# Edits to a minibinder against a Leptospiraceae ATP-binding cassette protein

The target was an ATP-binding cassette domain-containing protein from a Leptospiraceae bacterium.

Target sequence: MRLLDLTDVNVGYGHTVVAGPITLTLQSGSALLIAGPNGAGKTTLLRTIVGFQKPISGTIQRFTDRLALVPQSGNRNTDMPMSIQSALQYAHPDYVRPGSLLCKNRVSNDTDRALEIVGLLERRRMQIANCSGGEWQRFLIARALLLNPEILILDEPMSALDQDARRSLIDLLQSLRSNRERPMGLILTGHELNASGMYTDVYSLKVH

Starting design: MSEEVKELIEAARDLLEELAKEKDPKKIRRITRILAVLFQDIWIAGMGDEEAMEILASLQKKFVEILKKKEQ

Modelled complex:
Amino acid sequence: MRLLDLTDVNVGYGHTVVAGPITLTLQSGSALLIAGPNGAGKTTLLRTIVGFQKPISGTIQRFTDRLALVPQSGNRNTDMPMSIQSALQYAHPDYVRPGSLLCKNRVSNDTDRALEIVGLLERRRMQIANCSGGEWQRFLIARALLLNPEILILDEPMSALDQDARRSLIDLLQSLRSNRERPMGLILTGHELNASGMYTDVYSLKVH
Amino acid sequence: MSEEVKELIEAARDLLEELAKEKDPKKIRRITRILAVLFQDIWIAGMGDEEAMEILASLQKKFVEILKKKEQ
């Protein structure tokens, strides 16, 4: 099932193209690696795909409205005086809307389920400031899962992880991609060696 | 305020303007879901910066006002 089509897409800021033209397709159950050096416009492309900003030119056709972005985890150090559970509830789509007790129960149940999927449920009361890099990465994935994505987009998800954490993350992402009634499509950025065995397709960006 | 927080705030402003004008239910749902995550990103990146937190609160208030108008 087709999830996303880019046709001759250029991305950037104002009139400055930082990546493109890009033509690619994503199918459900596929894992697309977007490879390229730092500065090749990978983050700008991902933000454009998810909808934070518009392309400079070209066409993006989204066959689902369920996209979520997991940002680069390099900004892990927050002195937030709040737990993983509280931060995740705050990010829930229904949290911002005024809601009934039913919405609050849904928010609580959804966040616990997302934490269980990423292996953080038993640590849900841990302070954000005390997260390891791997725990922070899993928190960001849990937050994305609250959107029930059909396309999960991950910006350099393995760059700050040691080998054991990287392998654990690959196992999680494979499970998310394949063990569902509607297989998720993945888009990730990174270096080919770190993501070996994870992706089904590669798209290489050139420095512009 | 950091450059990252400034970029996230600008994205949220642009999306709120788009949301206010949008009438297609599918697009409204998509923009709403993106904004929910974007507000959390602003909160995480801007914690400890009073200016950023005041701007975030203002953006969230506008978001709720826009959604209320669409339900009417």
């Amino acid at each position: 099932m087709r999830l996303l089509d880019l046709t001759d897409v250029n991305v950037g800021y104002g009139h400055t193209v930082v990546a493109g033209p890009i033509t690619l397709t994503l199918q459900s159950g596929s894992a697309l690696l977007i490879a390229g050096p730092n500065g090749a416009g990978k983050t700008t492309l991902l933000r454009t795909i998810v909808g934070f900003q518009k392309p400079i030119s070209g066409t993006i056709q989204r066959f689902t409205d369920r996209l979520a972005l997991v940002p680069q985890s390099g900004n892990r150090n927050t002195d937030m005086p709040m737990s993983i559970q509280s931060a995740l509830q705050y990010a829930h789509p229904d949290y911002v809307r005024p809601g009934s007790l039913l919405c609050k129960n849904r928010v609580s149940n959804d966040t616990d389920r997302a934490l269980e999927i990423v292996g953080l449920l038993e640590r849900r009361r841990m302070q954000i400031a005390n997260c390891s890099g791997g725990e922070w990465q899993r928190f960001l994935i849990a937050r994305a899962l609250l959107l029930n994505p059909e396309i999960l987009i991950l910006d350099e998800p393995m760059s700050a992880l040691d080998q054991d954490a990287r392998r654990s993350l690959i196992d999680l992402l494979q499970s998310l991609r394949s063990n569902r009634e509607r297989p998720m499509g993945l888009i990730l950025t990174g270096h080919e060696l770190n993501a070996s065995g994870m992706y089904t397709d590669v798209y290489s960006l050139k420095v512009h | 305020m950091s450059e990252e927080v400034k970029e996230l705030i600008e994205a949220a402003r642009d999306l709120l303007e788009e949301l206010a004008k949008e009438k297609d239910p599918k697009k409204i749902r998509r923009i709403t879901r993106i904004l929910a995550v974007l507000f959390q990103d602003i909160w995480i990146a801007g914690m400890g910066d009073e200016e950023a937190m005041e701007i975030l609160a203002s953006l969230q208030k506008k978001f709720v006002e826009i959604l209320k108008k669409k339900e009417q």

All structures and binding outcomes here were predicted by computation, and none was measured.

## Round 1: Q40W

Gln40, in the binder's second helix, hydrogen-bonded to the backbone of target Ala87 and lay against Ala91 and Arg143. The predicted consequence of Q40W was weakened binding, so the starting sequence remained the working design.

Tryptophan kept those contacts and added target Tyr90, Trp136 and Phe139, but binder Arg33 lost its hydrogen bond to the Leu147 backbone, and binder Ile44 left Trp136. The bulky ring may have gained its contacts at its neighbors' expense.

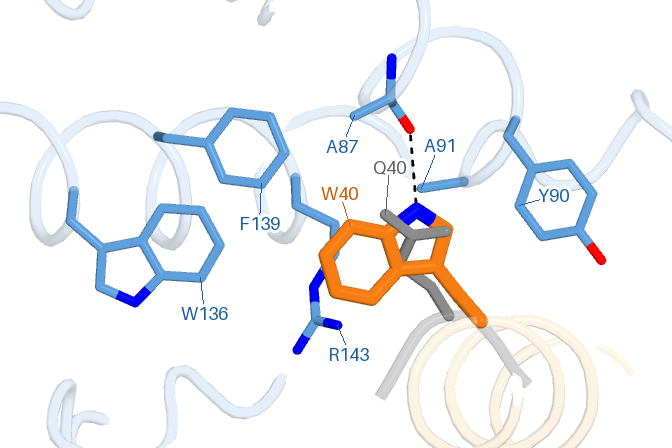
Q40W with target Ala87, Tyr90, Ala91, Trp136, Phe139 and Arg143; the old side chain is gray, the new one orange and the target's residues blue. Each close-up shows one of several predicted models, with close polar atoms joined by dashes; the discussion ignores those that don't recur across predictions.

## Round 2: A11P and W43E

Binder Ala11, in the first helix, grazed target Phe52, while Trp43, in the second, rested on Met80, Met82 and Tyr90. With both edits present, the binder's hold was predicted to loosen greatly, and the pair was dropped.

The complex could not be modelled with confidence. Proline can disrupt a helix, and glutamate put a charge where an aromatic ring had covered hydrophobic surface, so either could have been responsible.

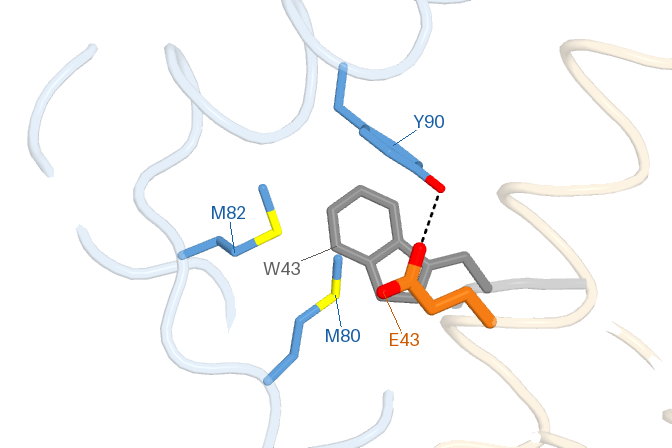
W43E with target Met80, Met82 and Tyr90.

## Round 3: A36H

Ala36, in the binder's second helix, only brushed target Ala91 and Pro93. The predicted effect of A36H on affinity was strongly beneficial, and the variant became the working design.

Histidine settled against target Pro93 and Leu147. Binder Val37 gained contacts with Val50 and Leu69, and binder Arg30 formed a salt bridge with Asp65. The ring probably filled space that alanine had left empty, seating the helix better.

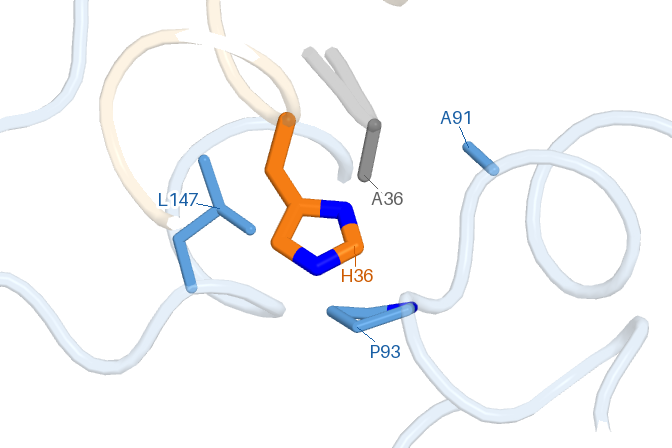
A36H with target Ala91, Pro93 and Leu147.

## Round 4: E4N and R33K

Binder Glu4, in the first helix, formed a salt bridge with target Arg47. Arg33, in the second, lay along Asp65 and the like-charged Arg66 and hydrogen-bonded to the Leu147 backbone. The double variant's predicted affinity sank far below the working design's, and it was discarded.

Asn4 made a hydrogen bond to Arg47 in place of the charge pair, and Lys33 found no lasting partner. Lysine lacks arginine's broad hydrogen-bonding head, but the loss could not be assigned to either edit alone.

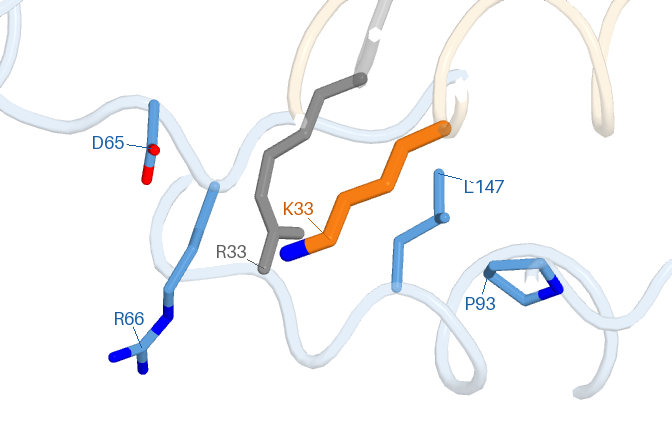
R33K with target Asp65, Arg66, Pro93 and Leu147.

## Round 5: L38A

Leu38, in the binder's second helix, pressed against target Phe52. The modelled consequence of L38A was greatly weakened binding, so leucine stayed.

Alanine still reached Phe52, but binder Val37 lost Val50 and Leu69, and the Arg30 bridge to target Asp65 opened. A methyl group probably covered too little of the aromatic ring to hold the helix in position.

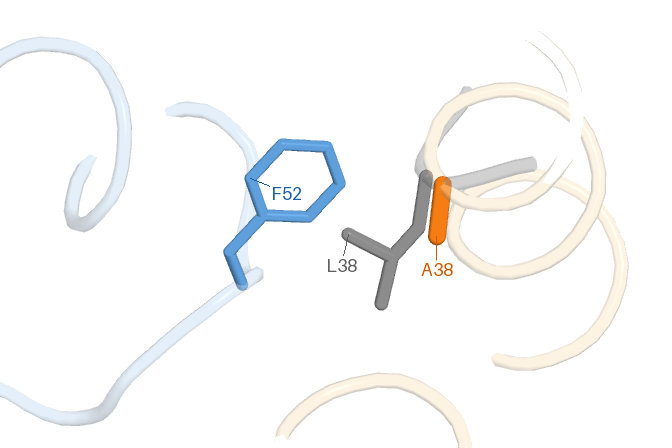
L38A with target Phe52.

## Round 6: R29E

Arg29, early in the binder's second helix, formed a salt bridge with target Asp65. With R29E present, the binder's hold was expected to loosen sharply, and the edit was not kept.

Glu29 had no stable contact with the target. Repulsion from Asp65 was the likely cause, and a new bridge between binder Asp41 and target Arg143 did not compensate.

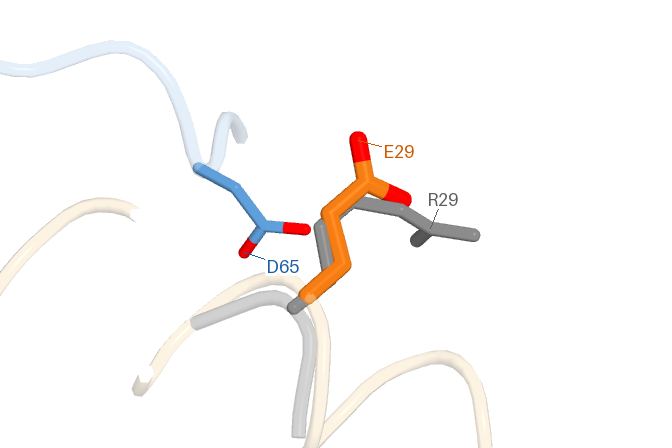
R29E with target Asp65.

## Round 7: D41R

Asp41, in the binder's second helix, sat against target Phe52 and Pro71. The computed effect of D41R on affinity was strongly detrimental, leaving the working design unchanged.

Arginine touched target Leu69 and Pro71 but came close to Arg47, and binder Val37 lost Leu147. A long, positive side chain probably fitted poorly on a largely nonpolar patch bordered by another positive charge.

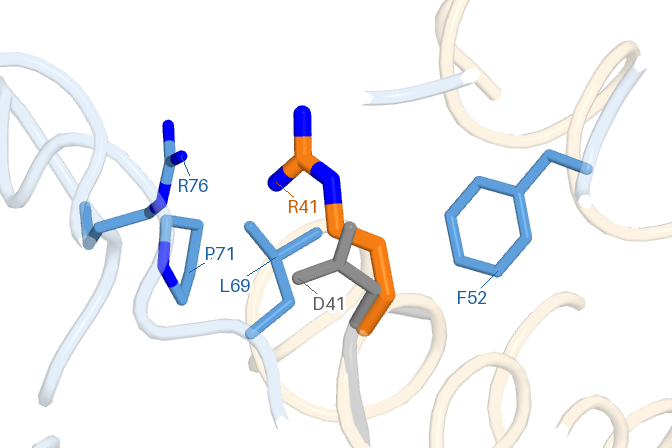
D41R with target Phe52, Leu69, Pro71 and Arg76.

## Round 8: L8N

Leu8, in the binder's first helix, also rested on target Phe52. The L8N variant's predicted affinity fell far below the working design's, and it was set aside.

Asparagine left Phe52 and hydrogen-bonded to target Arg47, which lost its bridge to binder Glu4. The new polar bond apparently did not make up for a hydrophobic contact and a charge pair.

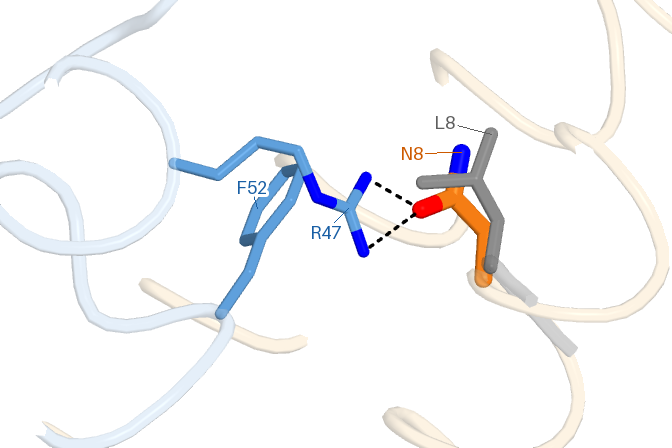
L8N with target Arg47 and Phe52.

## Round 9: V37W

Val37, midway along the binder's second helix, nestled among target Val50, Phe52, Leu69 and Leu147. The predicted consequence of V37W was much weaker binding, so valine was retained.

Tryptophan touched the same residues and added a hydrogen bond to the Leu69 backbone. However, binder Arg30 lost its bridge to Asp65, Arg33 no longer lay against that residue, and His36 left Leu147. The ring was probably too large for the pocket and displaced the helix.

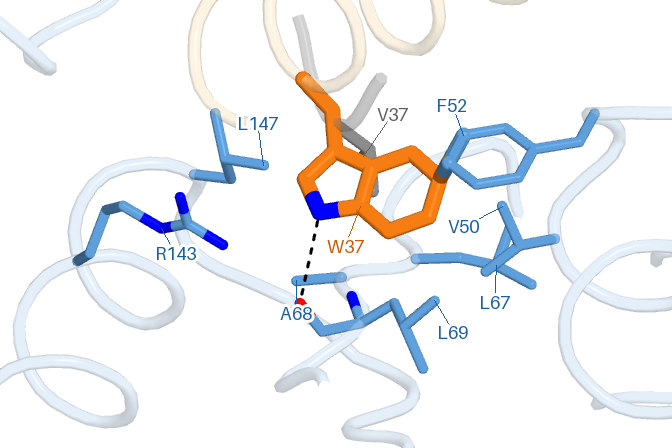
V37W with target Val50, Phe52, Leu67, Ala68, Leu69, Arg143 and Leu147.

## Round 10: L8Y

This edit replaced binder Leu8, on target Phe52, with an aromatic residue. With L8Y present, the modelled hold loosened greatly, and leucine again stayed.

Tyrosine lay against target Arg47 instead of Phe52, and the bridge from binder Glu4 to Arg47 was lost. Asparagine had shown the same pattern, suggesting that leucine suited this position by covering Phe52 without disturbing the charge pair.

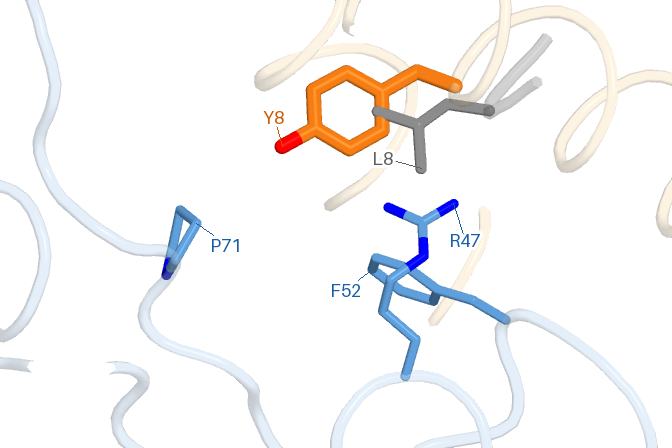
L8Y with target Arg47, Phe52 and Pro71.

## Round 11: A11P

Binder Ala11, at the fringe of target Phe52, was now changed on its own. The expected effect of A11P on affinity was strongly detrimental, and it was not carried forward.

Proline only skimmed target Arg47 and Phe52, while binder Glu4 and Arg30 lost their salt bridges. Lacking a backbone amide hydrogen, it probably distorted the first helix. A11P could thus have explained much of the loss in round 2, leaving the cost of W43E unknown.

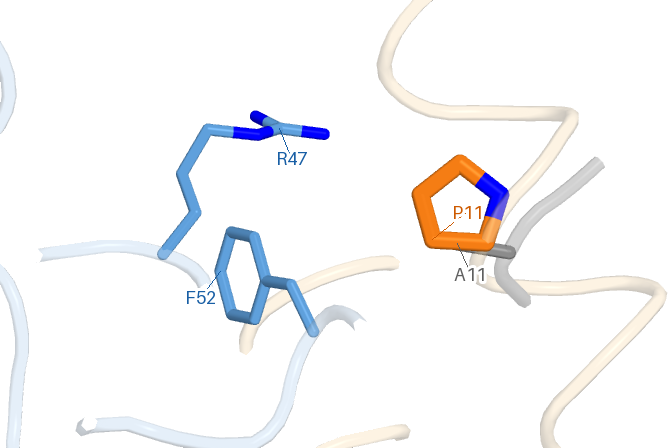
A11P with target Arg47 and Phe52.

## Round 12: L38V

Binder Leu38, against target Phe52, was shortened less drastically than in round 5. The L38V variant's computed affinity dropped far below the working design's, and it was rejected.

Valine maintained contact with Phe52, yet binder Val37 lost Val50 and the Arg30 bridge to target Asp65 opened, as with alanine. Hydrophobicity alone seemed insufficient, and leucine's length probably mattered.

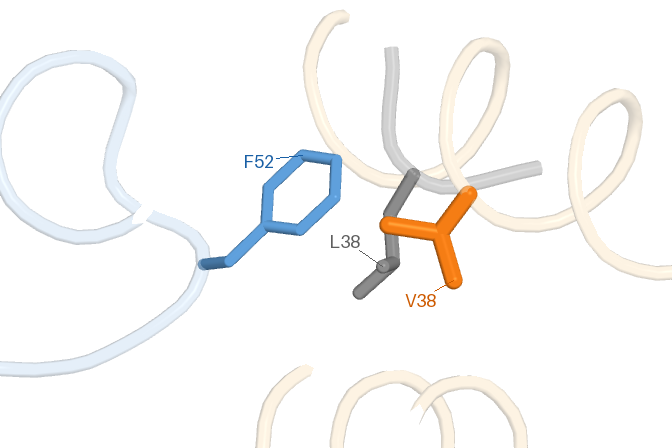
L38V with target Phe52.

## Round 13: E10Q and I34V

Binder Glu10, in the first helix, had no persistent target contact, while Ile34, in the second, lay on target Gly51 and Phe52. The predicted consequence of the pair was strengthened binding, and both joined A36H in the working design.

Gln10 remained uninvolved, and Val34 kept isoleucine's partners. Binder Gln40 gained contact with target Ala91 and a hydrogen bond to its backbone, although His36 lost Leu147. The smaller valine may have let the helix settle differently, but neither edit was tested alone.

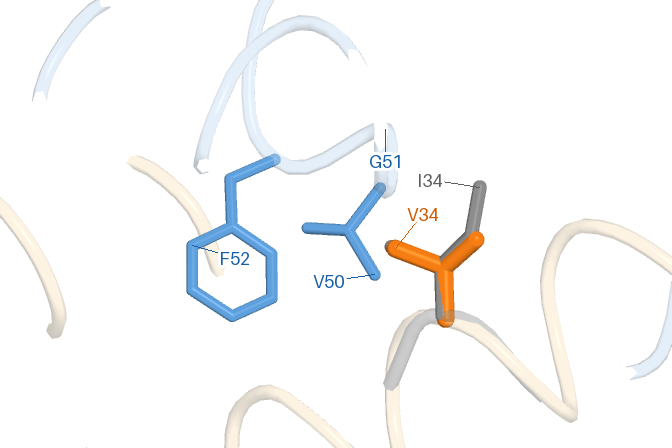
I34V with target Val50, Gly51 and Phe52.

## Round 14: E4R

Binder Glu4 still formed its salt bridge with target Arg47. With E4R present, the hold was predicted to loosen, so glutamate was kept.

Arg4 placed a positive charge near Arg47, and a bridge to that residue from binder Glu7 did not offset the change. Together with round 4, this suggested that position 4 favored an acidic side chain.

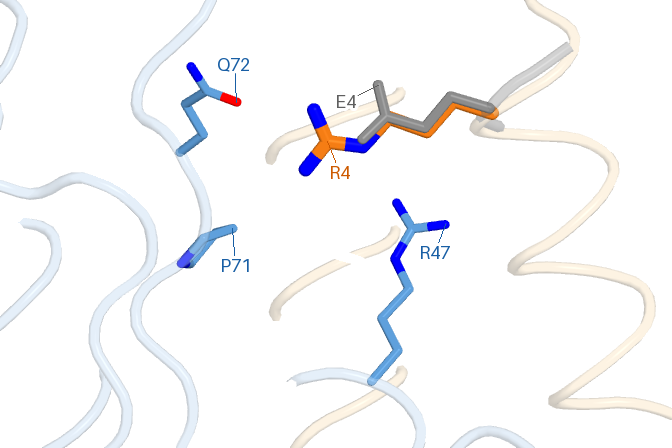
E4R with target Arg47, Pro71 and Gln72.

## Round 15: E71Y

Glu71, at the end of the binder's third helix, formed a salt bridge with target Arg97. The modelled effect of E71Y on affinity was detrimental, and the working design stood.

Tyrosine did not engage the target consistently, and binder Gln40 no longer rested on Ala91. Even at the end of the chain, the charge pair appeared to contribute.

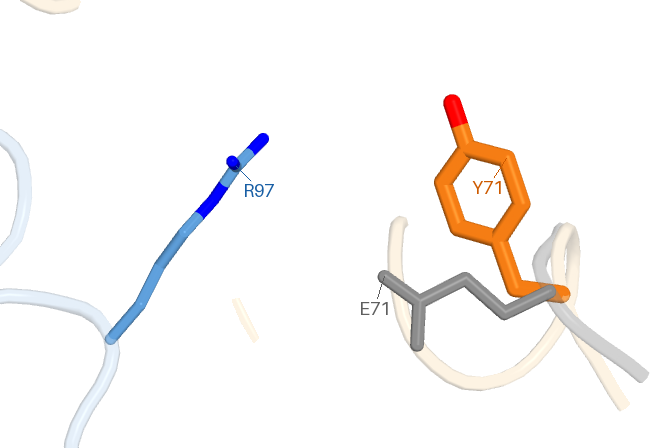
E71Y with target Arg97.

## Round 16: D41N

Binder Asp41 still sat against target Phe52 and Pro71. The D41N variant's predicted affinity rose above the working design's, and the edit was adopted.

Asparagine kept both contacts, reached target Leu69 and hydrogen-bonded to its backbone. Binder Glu7 gained a bridge to Arg47, while Trp43 lost Tyr90 and Ile44 lost Trp136 and Arg143. Unlike aspartate or arginine, a compact neutral amide could probably satisfy the backbone without bringing a charge onto this nonpolar patch.

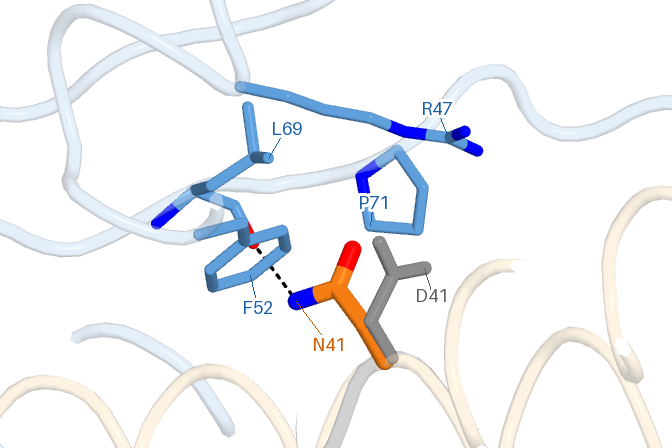
D41N with target Arg47, Phe52, Leu69 and Pro71.

## Final design

The best design carried E10Q, I34V, A36H and D41N. It was predicted to bind far better than the starting design, with a confidently modelled interface.

Final sequence: MSEEVKELIQAARDLLEELAKEKDPKKIRRITRVLHVLFQNIWIAGMGDEEAMEILASLQKKFVEILKKKEQ

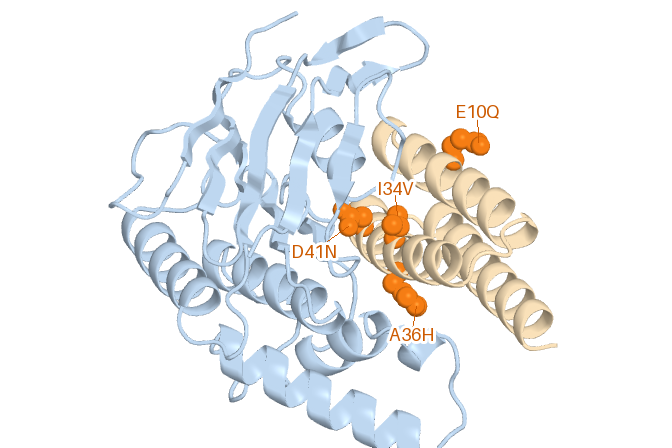
The whole final complex, with the target pale blue, the binder pale orange and the side chains that differ from the start as orange spheres.

## What the predictions favored

The binder's second helix carried most of the interface. Around target Phe52, the predictions favored closely sized aliphatic residues: leucine at binder positions 8 and 38, valine at 37 and, tested only alongside E10Q, valine at 34. They also favored histidine over alanine at 36, against target Pro93, and polar amides at 40 and 41 that bonded to the target's backbone. Binder Trp43, Ile44 and Met47 covered the surface around target Met80, Trp136 and Leu140, and the third helix rested on Val96, though none of these binder contacts was tested by a single edit.

At the edges, complementary charges were preferred: acidic binder residues at 4 and 71 facing target Arg47 and Arg97, and arginine over glutamate at 29, although its bridge to Asp65 was absent from the final model. Binder Arg33 bonded to the backbones of Asp65 and Leu147.

The predictions disfavored like charges near target Arg47 or Asp65, proline within the first helix, shorter side chains at 38, asparagine or tyrosine at 8, and tryptophan at 37 or 40, where extra contacts came at the cost of neighboring ones.